Biochemist: The target is a VOC domain-containing protein: MNIIVTSIFVQDQDKALDFYTNTLGFVKKHDVPSGAYRWITVVSPEAQEGTELLLEPNEHPAAKEYQKKLFADGIPVTMFGVPDIQEEYQRLINQGVRFTMKPTKTGDITIAVFDDTCGNLIQIIEQQ

The starting minibinder is: SMFAEVRFFAYKVLFAAIRGLIELLARGRLTPEIVGRELARGRARVLRQIEKHRSELSDAERRALLRGLEESVRDIRNYFLEQLRQ

Here is the predicted structure of the unmutated complex.
């Protein structure tokens, strides 16, 4: 059994695609129209045949409430790895990204949390 | 609302169809007949869900769900038929 696609809810798929590609540096893999919505997936540029992240519409009332409550409680919806968290933090700050937690060493790991402007908080962890 | 829940169900059904069609296309196994068949199955599932919740939907809501379903099916069909021409 392999994880081929995972998802996050987003409030606006066009805004999310712009943020996840142009700001975060992911690469769009699929973009299939389906009426008012699209099947949009992104991948890491260094692993383009790997697991895809679906930028999923948050139309269900439970999805909207889930996003709202996690965001209000400061709970990240998911985690990404970065090779140099201080460099990534500085790059994203320079692009206007709002961090709710600056790079912080906790035990043997360094983490940060930012607002993806799509209804989510995203955690990043330094991986060497 | 029941409208939002059924609309969510509809796009999840069609998203599952899209993922399956992408897989078949990548493996060189997709045909126009398969596209039509898989979309017909997804469409039928959504129609059953709309009917299941008919008493919880206004006539205007039901018509909007049906219109959105047909738009989605058309868009997906056209996308994959175009991919097969390439």
């Amino acid at each position: 059994m392999n994880i081929i696609v995972t998802s996050i809810f987003v409030q606006d798929q066009d805004k999310a695609l712009d943020f996840y590609t142009n700001t975060l540096g992911f690469v769009k893999k699929h973009d299939v129209p389906s009426g008012a919505y699209r099947w949009i997936t992104v991948v890491s540029p260094e692993a383009q045949e790997g697991t895809e992240l679906l930028l999923e519409p948050n139309e269900h009332p439970a999805a909207k409430e889930y996003q709202k409550k996690l965001f209000a409680d400061g709970i990240p919806v998911t985690m990404f790895g970065v090779p140099d968290i201080q460099e990534e933090y500085q790059r994203l700050i320079n692009q206007g990204v709002r961090f709710t937690m600056k790079p912080t060493k906790t035990g043997d790991i360094t983490i940060a949390v930012f607002d993806d402007t799509c209804g989510n908080l995203i955690q990043i962890i330094e991986q060497q | 609302s029941m409208f939002a829940e059924v609309r969510f169900f509809a796009y999840k059904v069609l998203f599952a169809a899209i993922r399956g069609l992408i897989e078949l296309l990548a493996r060189g196994r997709l045909t126009p007949e398969i596209v039509g068949r898989e979309l017909a199955r997804g469409r039928a599932r959504v129609l059953r869900q709309i009917e299941k919740h008919r008493s919880e939907l206004s006539d205007a809501e039901r018509r909007a769900l049906l219109r959105g379903l047909e738009e989605s099916v058309r868009d997906i069909r056209n996308y994959f038929l175009e991919q097969l021409r390439q």

Structural biologist: Every structure and binding outcome here is predicted, not measured.

Biochemist: Binder E5 rests against target H60 and P61, while binder D75 touches target P33 and hydrogen-bonds to the G35 backbone. Is the E5→N/D75→V variant predicted to bind more strongly?

Structural biologist: No, it is predicted to bind more weakly. N5 hydrogen-bonds to target H60 but leaves P61. V75 keeps P33, but its side chain cannot hydrogen-bond, and binder S72 loses some contact with target S34. Either change could be responsible. The start remains the working design.

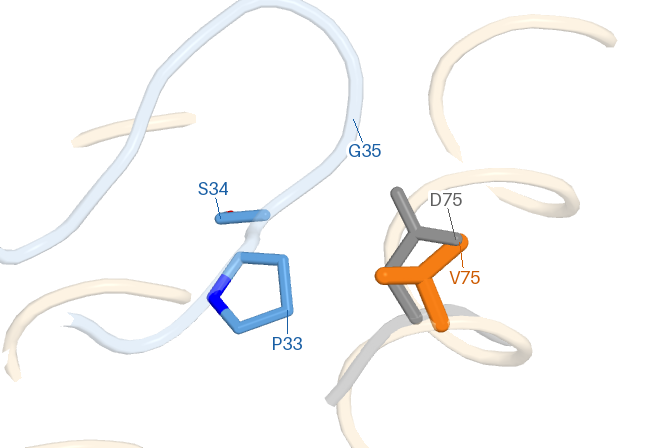
D75→V near target P33, S34 and G35, with the old side chain gray, the new one orange and target residues blue. These views use one predicted model apiece and draw its polar contacts as dashes; the text follows the consensus of the predictions, so the two can differ.

Biochemist: Binder R7 forms a salt bridge with target E59. Is R7→Q affinity-enhancing, affinity-reducing or affinity-neutral?

Structural biologist: Affinity-neutral in the prediction, so it is not adopted. Q7 instead touches and hydrogen-bonds to target Y37, perhaps offsetting the lost charge pair.

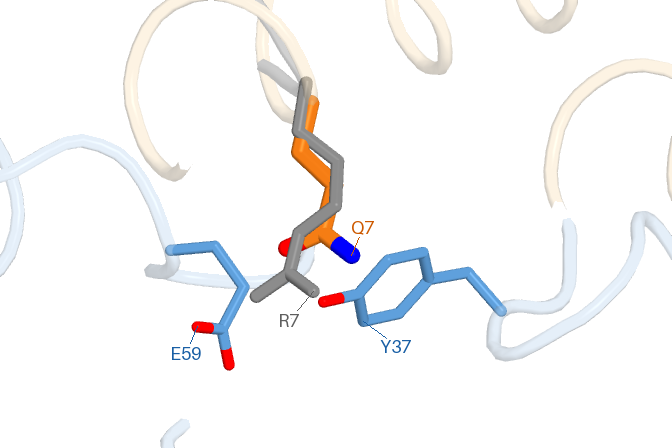
R7→Q beside target Y37 and E59.

Biochemist: Binder K12 pairs with the charge of target E56, and binder F15 lies against target R38, W39 and P57. Does K12→N/F15→D make the binder stickier?

Structural biologist: No, less sticky, as modelled. N12 has no lasting contact. D15 touches and hydrogen-bonds to W39, but brings negative charge near E56 just as the lysine disappears. Repulsion and lost packing probably both contribute.

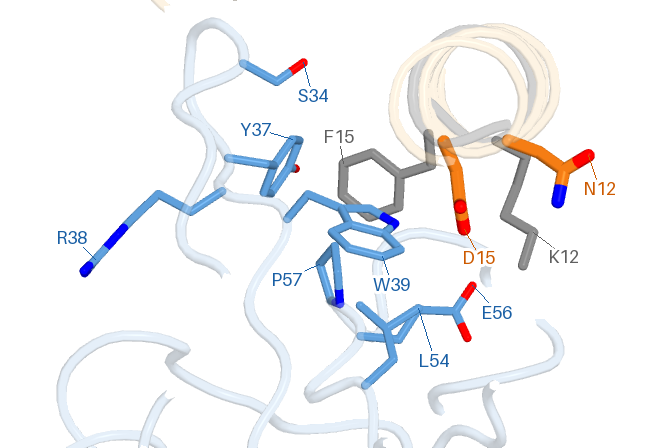
K12→N/F15→D with target R38, W39, E56 and P57.

Biochemist: Binder R19 leans on target W39. Is complex formation favoured or disfavoured by R19→L?

Structural biologist: Neither, by prediction. Leucine keeps W39 and adds target I4 and V5, but the extra nonpolar contact brings no evident benefit.

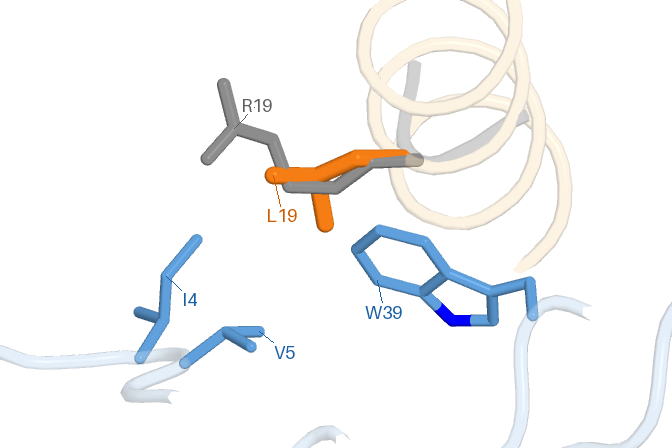
R19→L beside target I4, V5 and W39.

Biochemist: Binder F8 touches target F9 and H60, binder I18 meets target V32 and W39, and binder I76 meets target S34. Does F8→R/I18→M/I76→Y give a better or worse binder?

Structural biologist: A far worse predicted binder. Its placement is too uncertain to describe new contacts. Adding charge and bulk at nonpolar positions may spoil the fit, but no single change can be blamed.

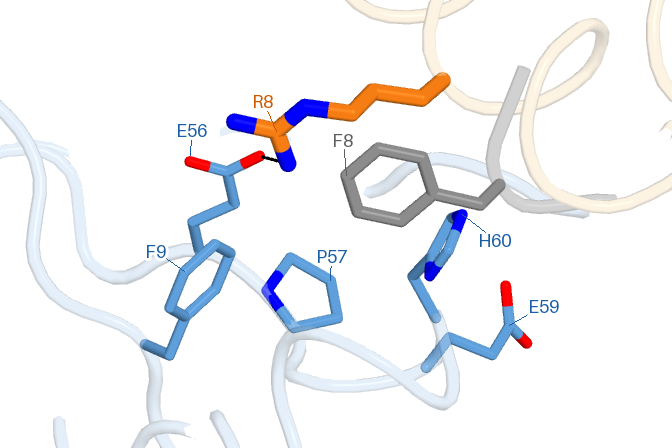
F8→R near target F9, E56 and H60.

Biochemist: Binder R7 pairs with target E59, and binder F8 meets target F9 and H60. Binder Y11 contacts target Y37, E56, P57 and E59, hydrogen-bonding to the P57 backbone. Would R7→N/F8→Y/Y11→F improve, impair or maintain binding?

Structural biologist: It is expected to improve binding, and becomes the working design. N7 touches and hydrogen-bonds to E59. Y8 lies against E59 and H60 and hydrogen-bonds to E56, while F11 keeps Y37, P57 and E59 without the backbone bond. A hydroxyl may be more useful at position 8 than at 11, though the changes are not separated.

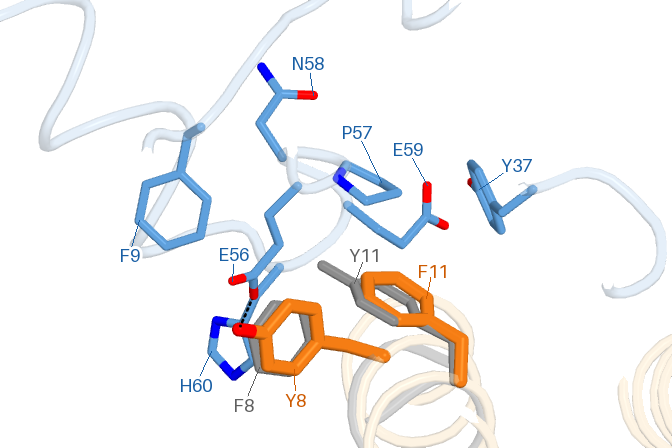
F8→Y/Y11→F among target Y37, E56, P57, E59 and H60.

Biochemist: Binder L14 only grazes target S34, and binder A17 has no consistent target contact. Is L14→M/A17→V predicted to bind more strongly?

Structural biologist: Yes, predicted binding is stronger, and both changes are carried forward. M14 still only grazes S34, and V17 gains no partner. Binder N7 moves its hydrogen bond from target E59 to Y37, and binder S72 loses its bond to the target S34 backbone. These contacts do not explain the gain.

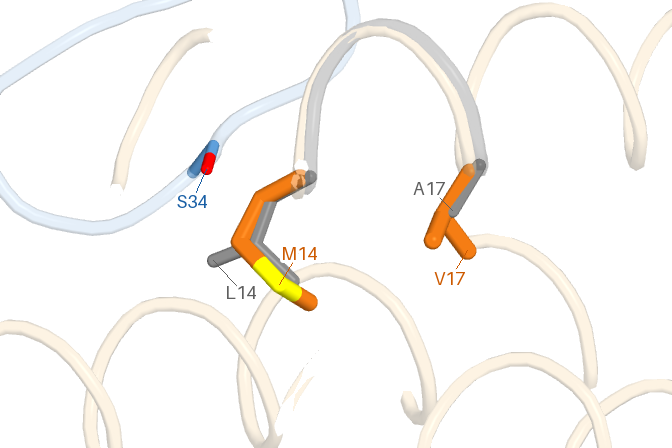
L14→M/A17→V with target S34.

Biochemist: Binder R19 still rests on target W39. How would you categorise the effect of R19→F on affinity?

Structural biologist: Affinity-reducing, as computed. Phenylalanine reaches target I4, V5 and W39, just as the tolerated leucine does. The contacts cannot distinguish them, but a rigid ring may be harder to accommodate.

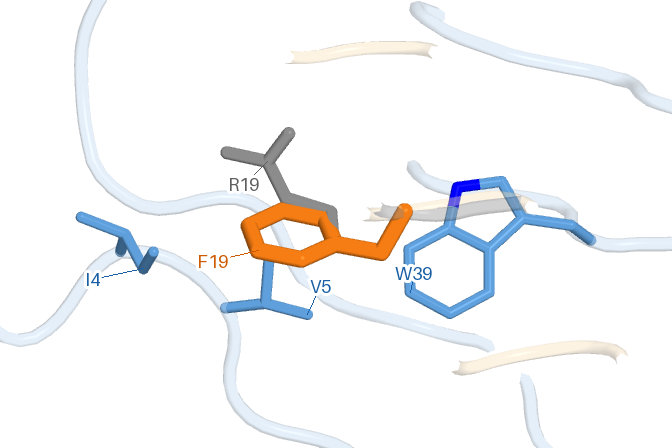
R19→F beside target I4, V5 and W39.

Biochemist: Binder I22 sits against target H30 and W39. Does I22→Q make the binder stickier?

Structural biologist: No, it is predicted to be less sticky. Glutamine reaches the same residues, but its polar amide probably suits those rings less well than isoleucine's hydrocarbon does.

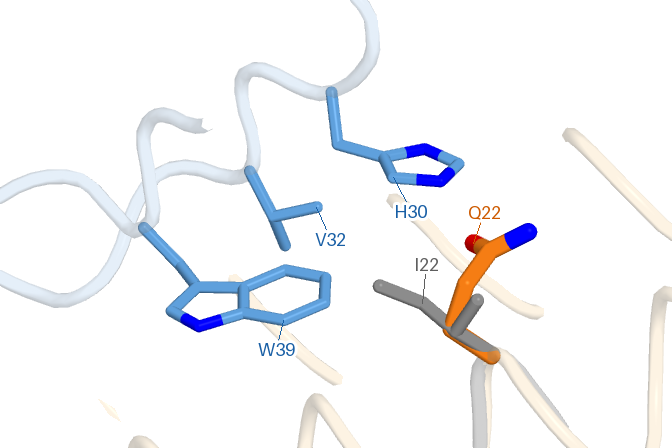
I22→Q near target H30, V32 and W39.

Biochemist: Binder A4 touches target P61, and binder E71 skims target G35. Binder Y8 contacts target F9, E59 and H60 and hydrogen-bonds to E56. Is complex formation favoured or disfavoured by A4→I/Y8→F/E71→Q?

Structural biologist: Strongly disfavoured in the model. I4 keeps P61 and Q71 settles against G35, but F8 retains only H60. Losing the tyrosine's bond to E56 is a plausible cause, although the other changes may contribute.

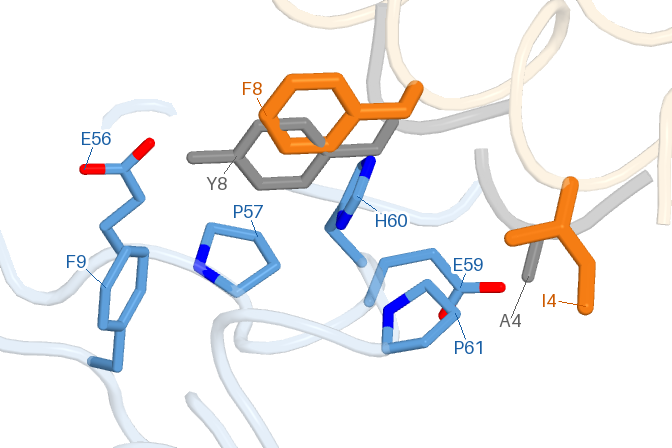
A4→I/Y8→F with target F9, E56, H60 and P61.

Biochemist: Binder F15 spans target Y37, R38, W39 and P57, while binder E71 hardly reaches target G35. Does F15→M/E71→Q make a better or worse binder?

Structural biologist: A much worse one, by prediction. Q71 again meets G35, while M15 holds only W39. The broad ring probably bridges this patch as methionine cannot. However, this variant and the previous one share E71→Q, so its part is unresolved.

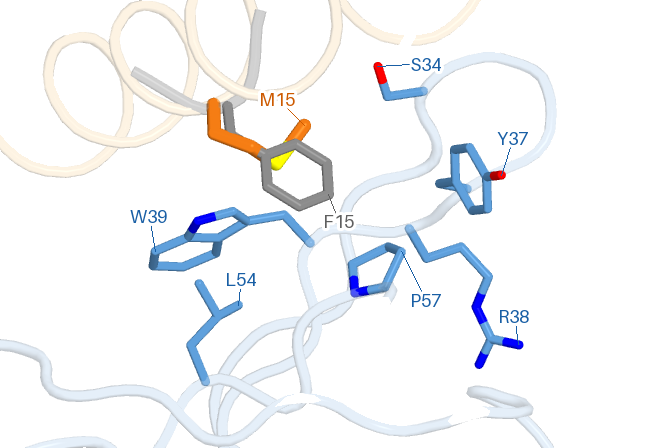
F15→M among target Y37, R38, W39 and P57.

Biochemist: Binder A4 meets target P61, binder D75 contacts target P33 and the G35 backbone, and binder Y79 covers target V32 and P33. Do you estimate that A4→M/D75→P/Y79→F improves, impairs or maintains binding?

Structural biologist: It is expected to impair binding severely. M4 adds target K64 and F79 keeps the tyrosine's partners, but P75 loses the hydrogen bond to G35. Proline lacks a backbone amide hydrogen and may also distort the binder's third helix, though its effect is not isolated.

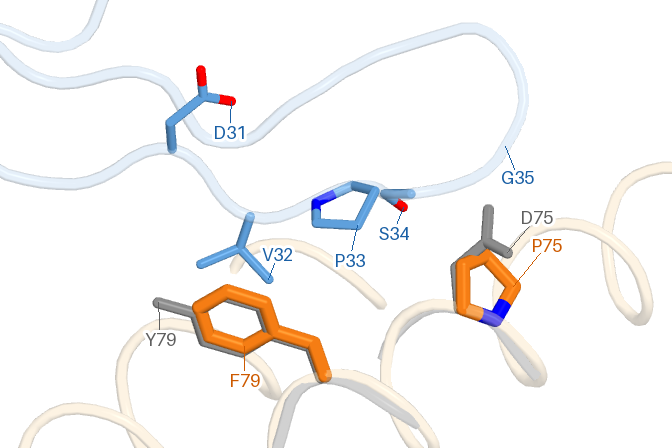
D75→P/Y79→F beside target V32, P33 and G35.

Biochemist: Binder E5 touches target H60 and P61, binder I76 touches target S34, and binder Y79 lies over target V32 and P33. Is E5→T/I76→R/Y79→F predicted to bind more strongly?

Structural biologist: No, predicted binding is far weaker, and no reliable bound arrangement emerges. The earlier variant containing I76→Y behaves similarly, hinting that position 76 has little room, but both carry other changes.

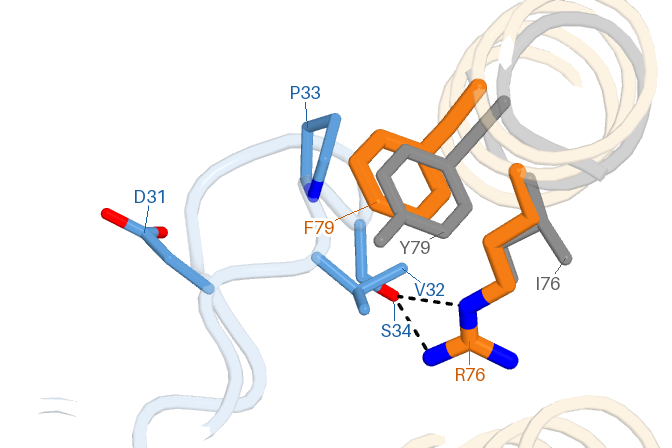
I76→R/Y79→F near target V32, P33 and S34.

Biochemist: Binder F11 contacts target Y37, P57 and E59. Is F11→M affinity-enhancing, affinity-reducing or affinity-neutral?

Structural biologist: Affinity-enhancing, as modelled, so it joins the working design. Methionine keeps Y37 and P57 and gives up E59. Its flexible nonpolar chain may fit against those two rings more comfortably than phenylalanine does.

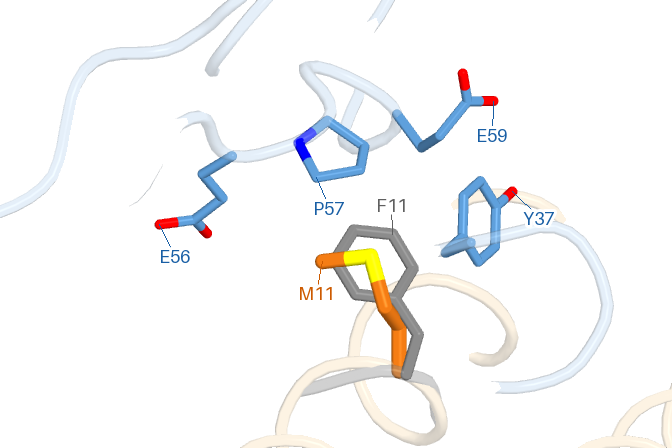
F11→M among target Y37, E56, P57 and E59.

Biochemist: Binder L69 has no persistent target partner, and binder E71 just brushes target G35. Does L69→V/E71→A make the binder stickier?

Structural biologist: No, about equally sticky in the prediction, so neither is kept. V69 still has no partner and A71 still brushes G35, suggesting that these side chains add little to the interface.

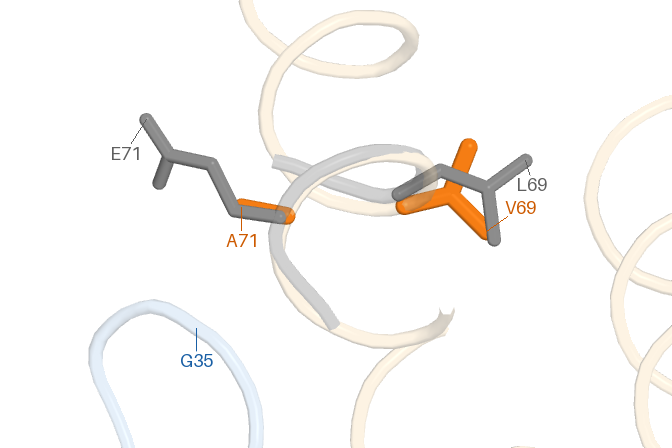
L69→V/E71→A with target G35.

Biochemist: With binder R19 on target W39 and binder E71 at the edge of target G35, is complex formation favoured or disfavoured by R19→K/E71→R?

Structural biologist: Neither; computed binding is about the same. K19 touches target V5 and W39 and forms a salt bridge with E52, while R71 rests on G35. The new charge pair may only repay the cost of shedding water.

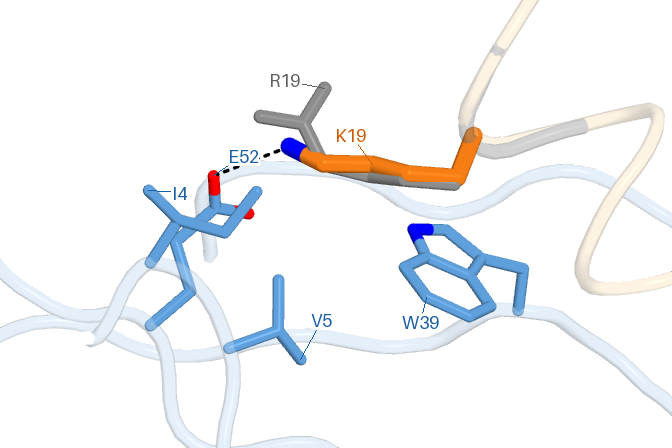
R19→K near target V5, W39 and E52.

Biochemist: Binder I18 nestles against target V32 and W39. Does I18→W give a better or worse binder?

Structural biologist: A far worse binder, according to the prediction. Tryptophan keeps both partners and adds target H30. However, binder F15 loses target Y37 and P57, and binder I22 loses target W39. The large ring probably pushes its neighbours out of place, outweighing the contacts gained elsewhere.

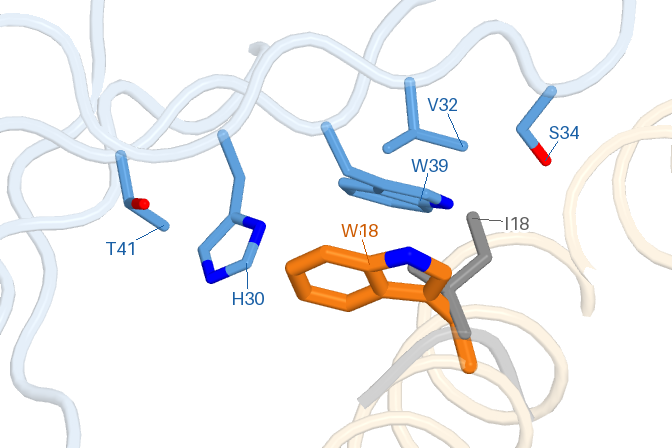
I18→W beside target H30, V32 and W39.

Biochemist: Binder M11 lies against target Y37 and P57. Would M11→A improve, impair or maintain binding?

Structural biologist: It is expected to impair binding. Alanine keeps Y37 but seems too short to reach P57, and binder N7 loses its hydrogen bond to target Y37. Methionine stays.

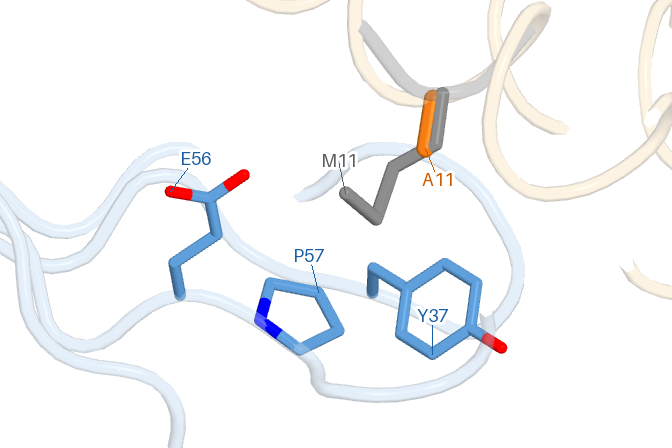
M11→A with target Y37, E56 and P57.

Biochemist: Binder S72 touches and hydrogen-bonds to target S34. Is S72→Q predicted to bind more strongly?

Structural biologist: No, predicted binding is comparable, so serine stays. Glutamine makes the same contacts, suggesting that either polar side chain can serve here.

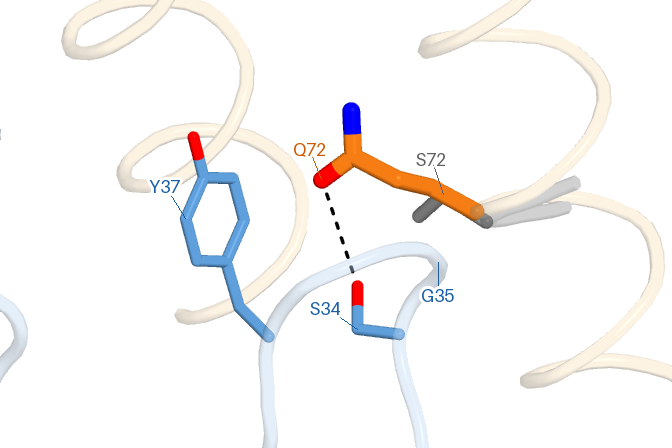
S72→Q near target S34, G35 and Y37.

Biochemist: Which design ranks highest overall?

Structural biologist: The one carrying R7→N/F8→Y/Y11→M/L14→M/A17→V, which has a confidently modelled interface and is predicted to bind far better than the start: SMFAEVNYFAMKVMFAVIRGLIELLARGRLTPEIVGRELARGRARVLRQIEKHRSELSDAERRALLRGLEESVRDIRNYFLEQLRQ

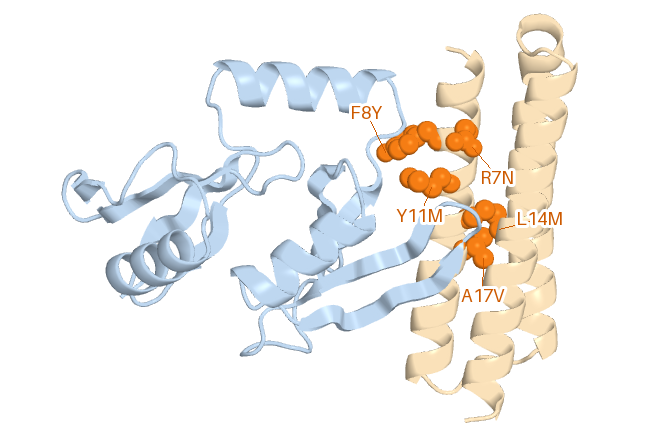
The whole final complex, with the target pale blue, the binder pale orange and side chains that differ from the start as orange spheres.

Biochemist: What does this target want from a binder?

Structural biologist: The predictions favour a closely fitted nonpolar stripe on the binder's first helix. That means flexible methionine at 11 against target Y37 and P57, probably an aromatic ring at 15 across target Y37, R38, W39 and P57, and isoleucines at 18 and 22 around target W39.

Beside that stripe, the favoured design has polar partners: binder Y8 and K12 engage target E56, and binder N7 hydrogen-bonds to target Y37. Binder M14 and V17 help as a pair, for unclear reasons. On the third helix, binder S72, D75, I76 and Y79 cover target V32 through G35, the first two supplying hydrogen bonds and the others packing. Support for most of these comes from combined changes.

The predictions argue against bulky rings at binder positions 18 and 19, alanine at 11 and a polar amide at 22. More tentatively, they disfavour an acid at 15, proline at 75 and large residues at 76. They appear to reward fit at the central patch more than extra contacts around its edge.